The starting design is a 69-residue minibinder whose two helices lie across its target, a DUF4376 domain-containing protein from Muribaculaceae. All structures here are computed models, and the binding outcomes are predicted from them rather than measured.

Target sequence: MQRVQGNPQVALLECTNPVRNRWRVRWDVTTDAYGITSYMEQQLNHRPTVDEIKALISGWISDRTAARILTGFSYDGVPVWLSVENQSNYQRAYTQASLGLPGALPVTFKFGTDDAPVYRTFDTLPELEAFYTAYSAHIQNVQQEGWKAKDNIDLGLYSVD

Starting binder: SVAEDERRVESLKQQLVQALNENEQVAVAMVKEGGDSPKLKREFNRTQAKIASLPPQLKAAQAQLKADQ

The predicted pose of the binder on its target:
Amino acid sequence: MQRVQGNPQVALLECTNPVRNRWRVRWDVTTDAYGITSYMEQQLNHRPTVDEIKALISGWISDRTAARILTGFSYDGVPVWLSVENQSNYQRAYTQASLGLPGALPVTFKFGTDDAPVYRTFDTLPELEAFYTAYSAHIQNVQQEGWKAKDNIDLGLYSVD
Amino acid sequence: SVAEDERRVESLKQQLVQALNENEQVAVAMVKEGGDSPKLKREFNRTQAKIASLPPQLKAAQAQLKADQ
């Protein structure tokens, strides 16, 4: 599957070659501020069922949600990669500091990229809590948008005749 | 010419959509590999930079097309 440029009136389910039983499923039709219309497109060698279309779009939303969590967060203007490992490390650091454990603060994390790292030190619990709150809110917001997007899949748009 | 301007605008639109598609594909690949690949992080940043650099060029090309019409 891939994102392609096209017409905003594009057919969401189209047989492109009836002899070869070739079909295209399209979703997420968007037009940006520059007047570019694009949408996701998947070619299939059979007419998809409603259940197959649902699974295809739901799987895409799940992948996009995970990708946005991983790559879409910045703190104080610096990108922060929210891998599962980093989330675990940040959660542990906050829990230890919240419990007042010896050596929990100060704590330093590596932000940015390997080519341009930014080492951020949090000296106090309020500073660390602000960071924890910000990245936790990012994760929750992206997850909620993903759940909403899945709940809003309109399979009626693919029921023709 | 108007025809050349139209081809330039369409070429830039296609480049932007392709960069968005590449960026999303790289991000999904990063998720599946645990998000620690330096190669994929570099590709993500490269495609992000392309996404940032193309809109000013497209805006300039659209302005040139309008001026020649």

The binder's first helix runs from the target's strands, around R3, Q5 and I36, to a helical surface spanning W60 to L70. The connecting loop sits near target E85. The second helix returns past target W81, which binder K41 and F44 touch, and reaches target Y34.

Q: Should the N21->D + G35->P variant be considered a predicted downgrade from the starting design?

A: No, an upgrade, and it becomes the incumbent, the best design so far. In the first helix, D21 keeps the asparagine's contacts with target Q2 and R3. In the loop, glycine only grazes target L70, whereas proline rests against L70 and S83. Added nonpolar contact and a stiffer loop may explain the gain, though neither mutation is tested alone.

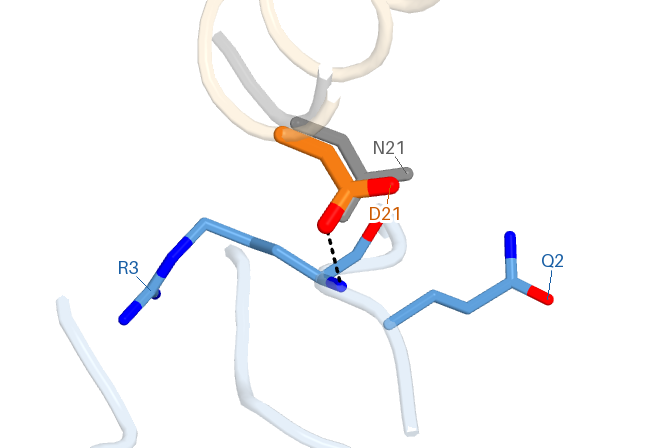
N21->D beside target Q2 and R3, with the old side chain gray, the new one orange and target residues blue. Dashes in these pictures mark polar contacts in a single prediction; the text follows the consensus of the predictions, so the two can differ.

Q: Can the E10->Q + K13->L variant out-bind the incumbent in the models?

A: No, it falls far short. Both first-helix positions keep their partners: Q10 hydrogen-bonds to target Q5, and L13 lies against target I36. The contacts do not explain the loss, although removing opposite charges one turn apart might destabilize the helix.

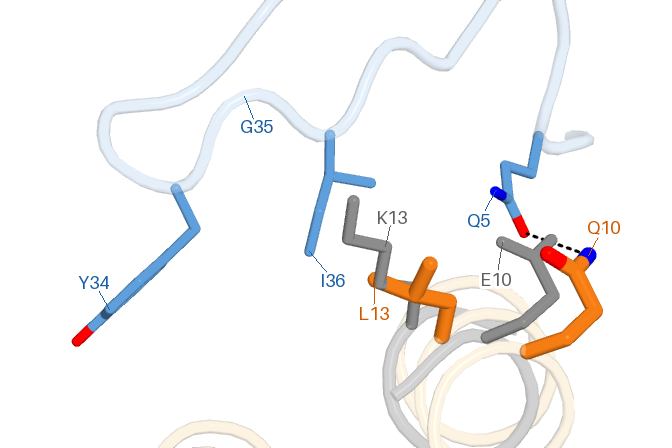
E10->Q and K13->L with target Q5, Y34 and I36.

Q: Up, down, or flat: predicted binding after E10->D + D21->S?

A: Down. Aspartate, one carbon shorter than glutamate, loses the hydrogen bond to target Q5. Serine still bonds to the backbone of target R3 but gives up the packing against Q2 and R3. Either shortening could loosen the hold on the target's strands.

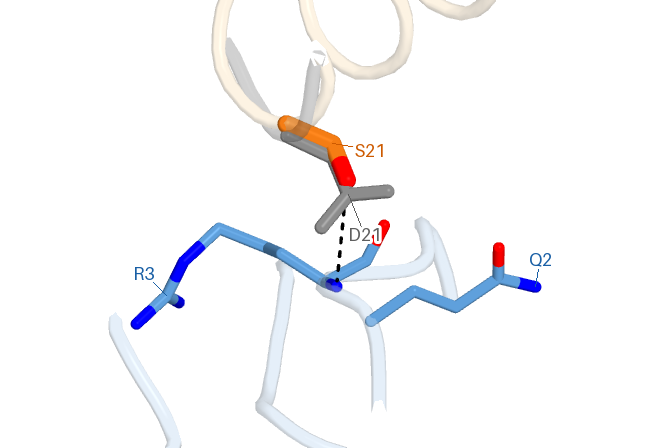
D21->S beside target Q2 and R3.

Q: Is V28->H + P55->M expected to be a downgrade from the incumbent?

A: Yes, a large one, and the binder sits differently. In the first helix, H28 loses valine's contact with target D63 and finds no stable partner. In the second, M55 meets target Y94 and T95 instead of Y34. With the whole arrangement changed, neither mutation can be singled out.

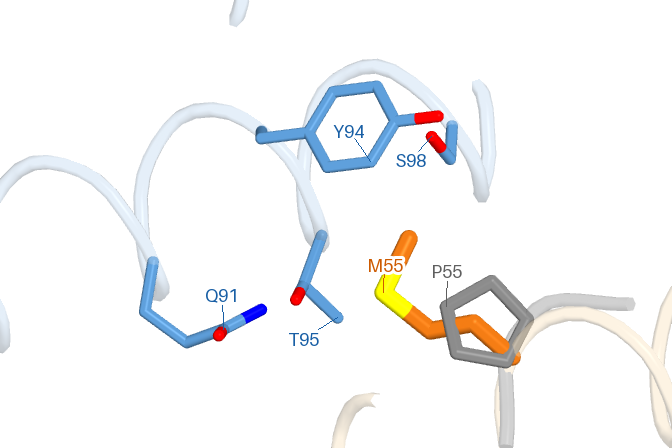
P55->M near target Y94 and T95, with the old binder laid onto the new pose.

Q: Can M30->L + N45->F beat the incumbent's predicted binding?

A: Yes, it can, and both mutations carry forward. L30 touches target W81 as methionine does. On the second helix, F45 turns asparagine's glancing approach to target W81 and T113 into steady packing, and the backbone of binder P35 gains a hydrogen bond to W81. Enclosing the tryptophan more fully with nonpolar groups is a plausible reason.

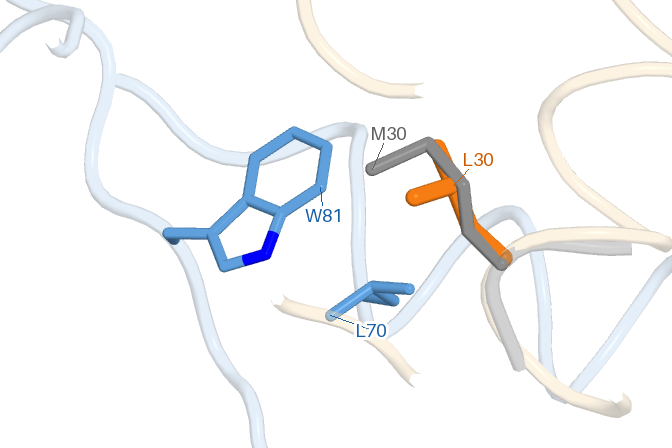
M30->L with target L70 and W81.

Q: Up, down, or flat: modelled binding after D21->N + P35->V?

A: Down, sharply. N21 keeps its contacts and adds a hydrogen bond to target Q2, while V35 retains proline's contacts with target L70, S83 and W81. Nothing there accounts for the drop. Valine may support the loop's shape less well than proline, whose ring restrains the backbone.

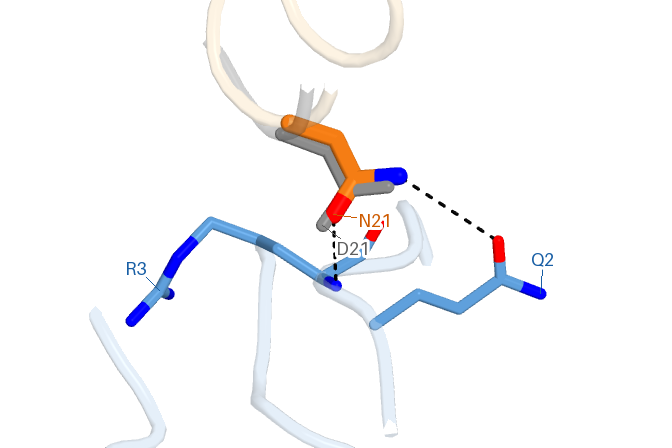
D21->N beside target Q2 and R3.

Q: Should D36->L + R42->H count as a predicted downgrade?

A: Yes, a downgrade. Leucine removes the loop's negative charge near target E85 but makes no lasting contact. On the second helix, H42 only brushes target D115, where arginine has no steady partner. Relieving an apparent repulsion is not enough here, perhaps because it leaves a greasy side chain exposed.

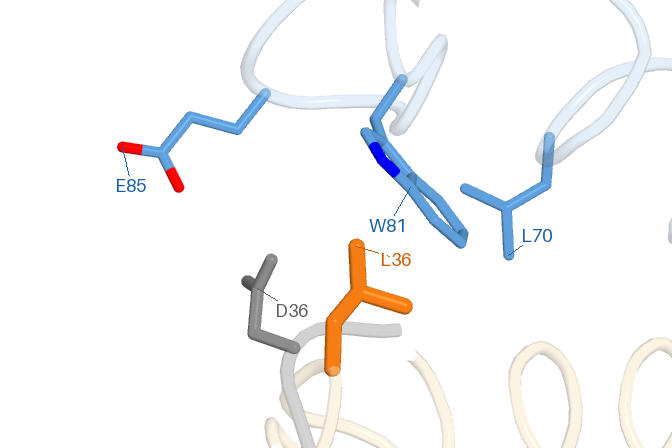
D36->L with target L70, W81 and E85.

Q: Is the F45->Y + Q62->F variant predicted to out-bind the incumbent?

A: No, it ties, so the incumbent stays. Y45 covers target W81 and T113 as phenylalanine does, suggesting that the extra hydroxyl is tolerated. Late in the second helix, F62 trades a hydrogen bond to the backbone of target Y34 for packing against that residue.

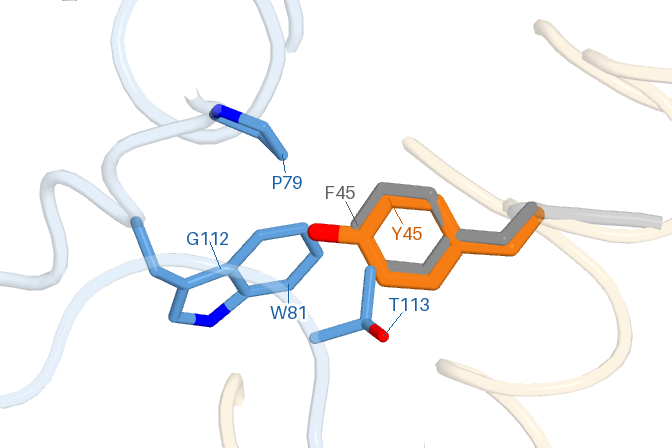
F45->Y with target P79, W81 and T113.

Q: Up, down, or flat: computed binding after D36->N + F45->Y?

A: Flat, and neither mutation is kept. N36 removes the charge beside target E85 and only skims it and W81. Y45 holds target T113 but here loses W81. The repulsion may cost little, or the two changes may offset each other.

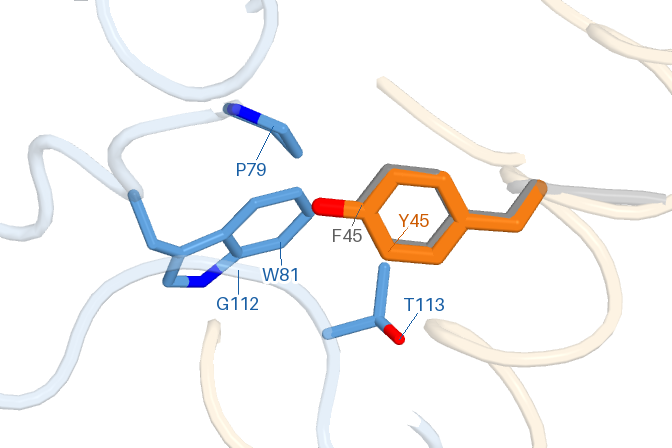
F45->Y near target P79, W81, G112 and T113.

Q: Do the models make V28->A + V31->F a downgrade from the incumbent?

A: Yes, a severe one. A28 loses target D63 and scarcely reaches A67. Valine at binder position 31 nestles among target A66, A67 and L70, but phenylalanine keeps only A66, suggesting that the ring fits poorly between the helices. A new salt bridge from binder E24 to target R3 does not rescue the variant.

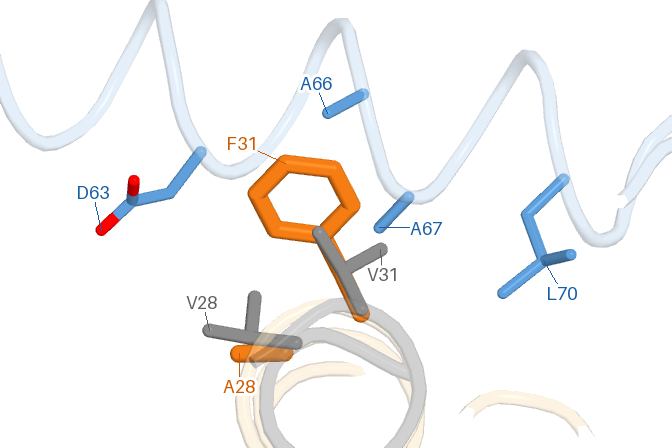
V28->A and V31->F with target D63, A66, A67 and L70.

Q: Can D21->N + P35->G be expected to out-bind the incumbent?

A: No, it falls short. Both positions revert to their starting residues. N21 keeps target Q2 and R3, and G35 keeps the backbone hydrogen bond to target W81 but loses L70 and S83. Binder V17 also slips off target R3 and S38. This again favors D21 and P35 as a pair, without separating them.

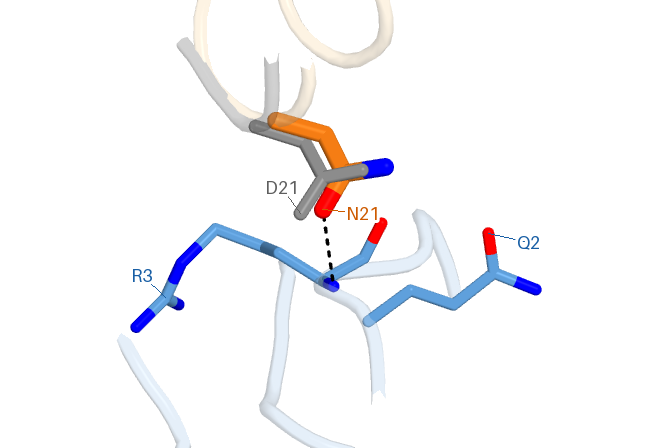
D21->N with target Q2 and R3.

Q: Up, down, or flat: predicted binding after L20->R + P55->L?

A: Up, making this the new incumbent. On the first helix, leucine has no steady partner, whereas the long, positive R20 forms a salt bridge with target D32. L55 keeps proline's contact with target Y34 and may suit the second helix better. The charge pair is an appealing explanation, but either mutation could contribute.

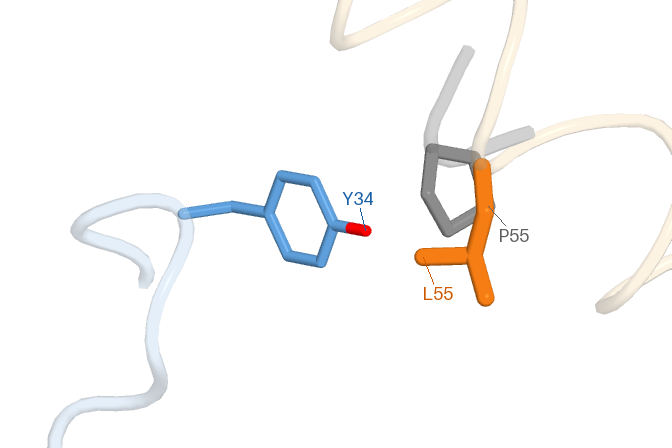
P55->L beside target Y34.

Q: Should D21->S + V28->Y be considered a downgrade in predicted binding?

A: Yes, a downgrade. Y28 reaches beyond target D63 to R64, A67 and W60, hydrogen-bonding to the last. However, S21 again sheds its packing against target Q2 and R3, binder V17 loses target S38, and binder V31 loses target L70. The tyrosine's local gains may come at the expense of fit along the helix, or serine may be responsible.

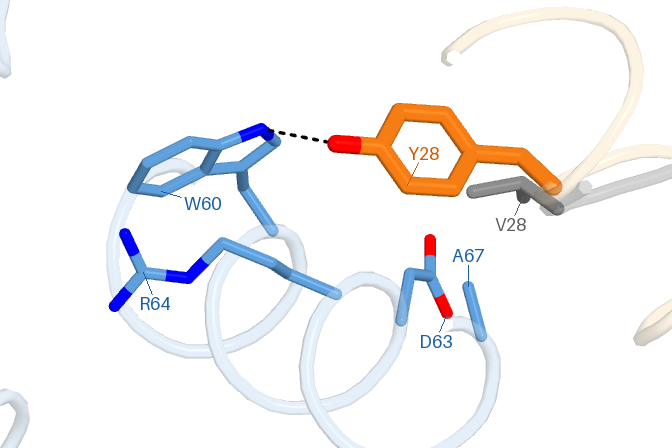
V28->Y with target W60, D63, R64 and A67.

Q: Can A27->I + F45->L out-bind the incumbent in the models?

A: No, it falls well short. In the first helix, I27 presses against target A67 and T71, which alanine hardly reaches. L45 keeps target T113 but loses phenylalanine's contacts with P79 and W81. The missing ring is a likely cause of the large drop, though crowding by isoleucine is also possible.

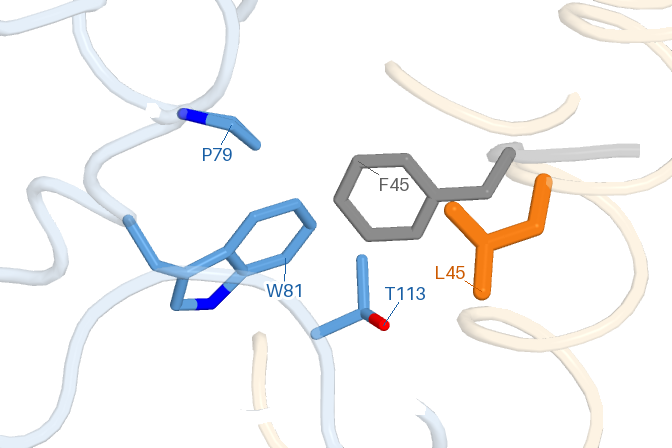
F45->L with target P79, W81 and T113.

Q: Up, down, or flat: expected binding after V28->G + F44->Q?

A: Down. G28 loses target D63, and glycine tends to weaken helices. Q44 retains target T71 and W81 and adds a hydrogen bond to T71. Nearby, binder P35 loses its hydrogen bond to target W81, and binder K41 its salt bridge to target D114, suggesting that this region is less well seated.

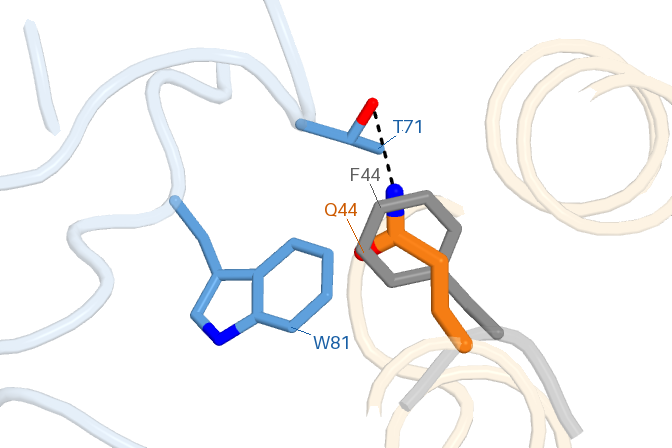
F44->Q beside target T71 and W81.

Q: Is V31->K + F45->N a predicted downgrade from the incumbent?

A: Yes, a downgrade. K31 keeps target A66 but loses A67 and L70. N45 gives up target P79 and W81 and only grazes T113. Both mutations put polar side chains against largely nonpolar surfaces, which probably explains the loss.

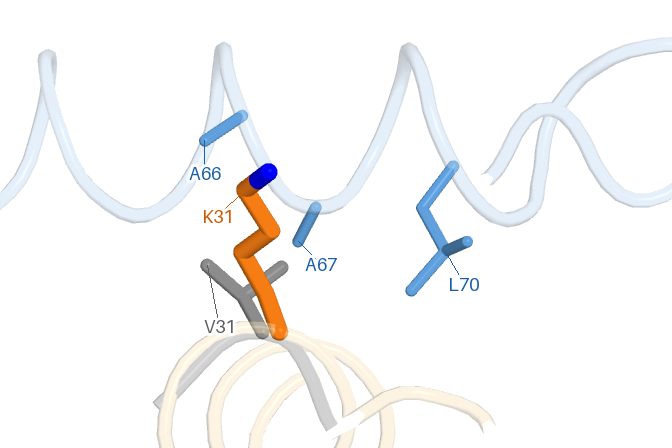
V31->K with target A66, A67 and L70.

The best design overall carries N21->D + G35->P, M30->L + N45->F and L20->R + P55->L. It is predicted to bind far better than the start, and its interface is modelled with confidence.

Final binder: SVAEDERRVESLKQQLVQARDENEQVAVALVKEGPDSPKLKREFFRTQAKIASLLPQLKAAQAQLKADQ

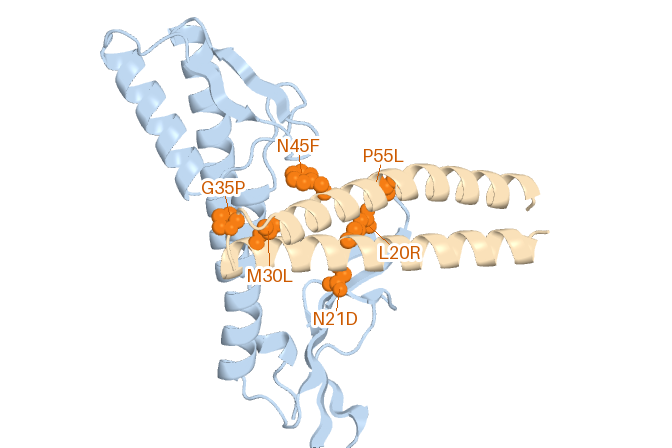
The final complex, with the target pale blue, the binder pale orange and side chains that differ from the start as orange spheres.

The predictions favor a binder that surrounds target W81, here with L30, K41, F44 and F45, supported by the salt bridge from K41 to target D114. Binder position 45 appears to want an aromatic ring: variants with tyrosine tie, while those with leucine or asparagine lose. In the loop, the favored residue is P35, against target L70 and S83, though it is only ever tested together with D21.

Along the first helix, the models favor compact valines at 28 and 31 facing the target's helix. Across the strands, they favor binder E10 reaching target Q5, K13 against target I36, D21 against target Q2 and R3, and a positive R20 opposite target D32. Binder L16 and V17 supply nonpolar contact there, while L55 and L58 cover target Y34.

The predictions discourage bulky or charged residues at binder position 31, rings or very small residues at 28, serine at 21, and valine or glycine at 35. Removing the charge at 36 shows no benefit, and a new hydrogen bond does not reliably improve a design. Because every variant pairs two mutations, each single-position preference remains an inference.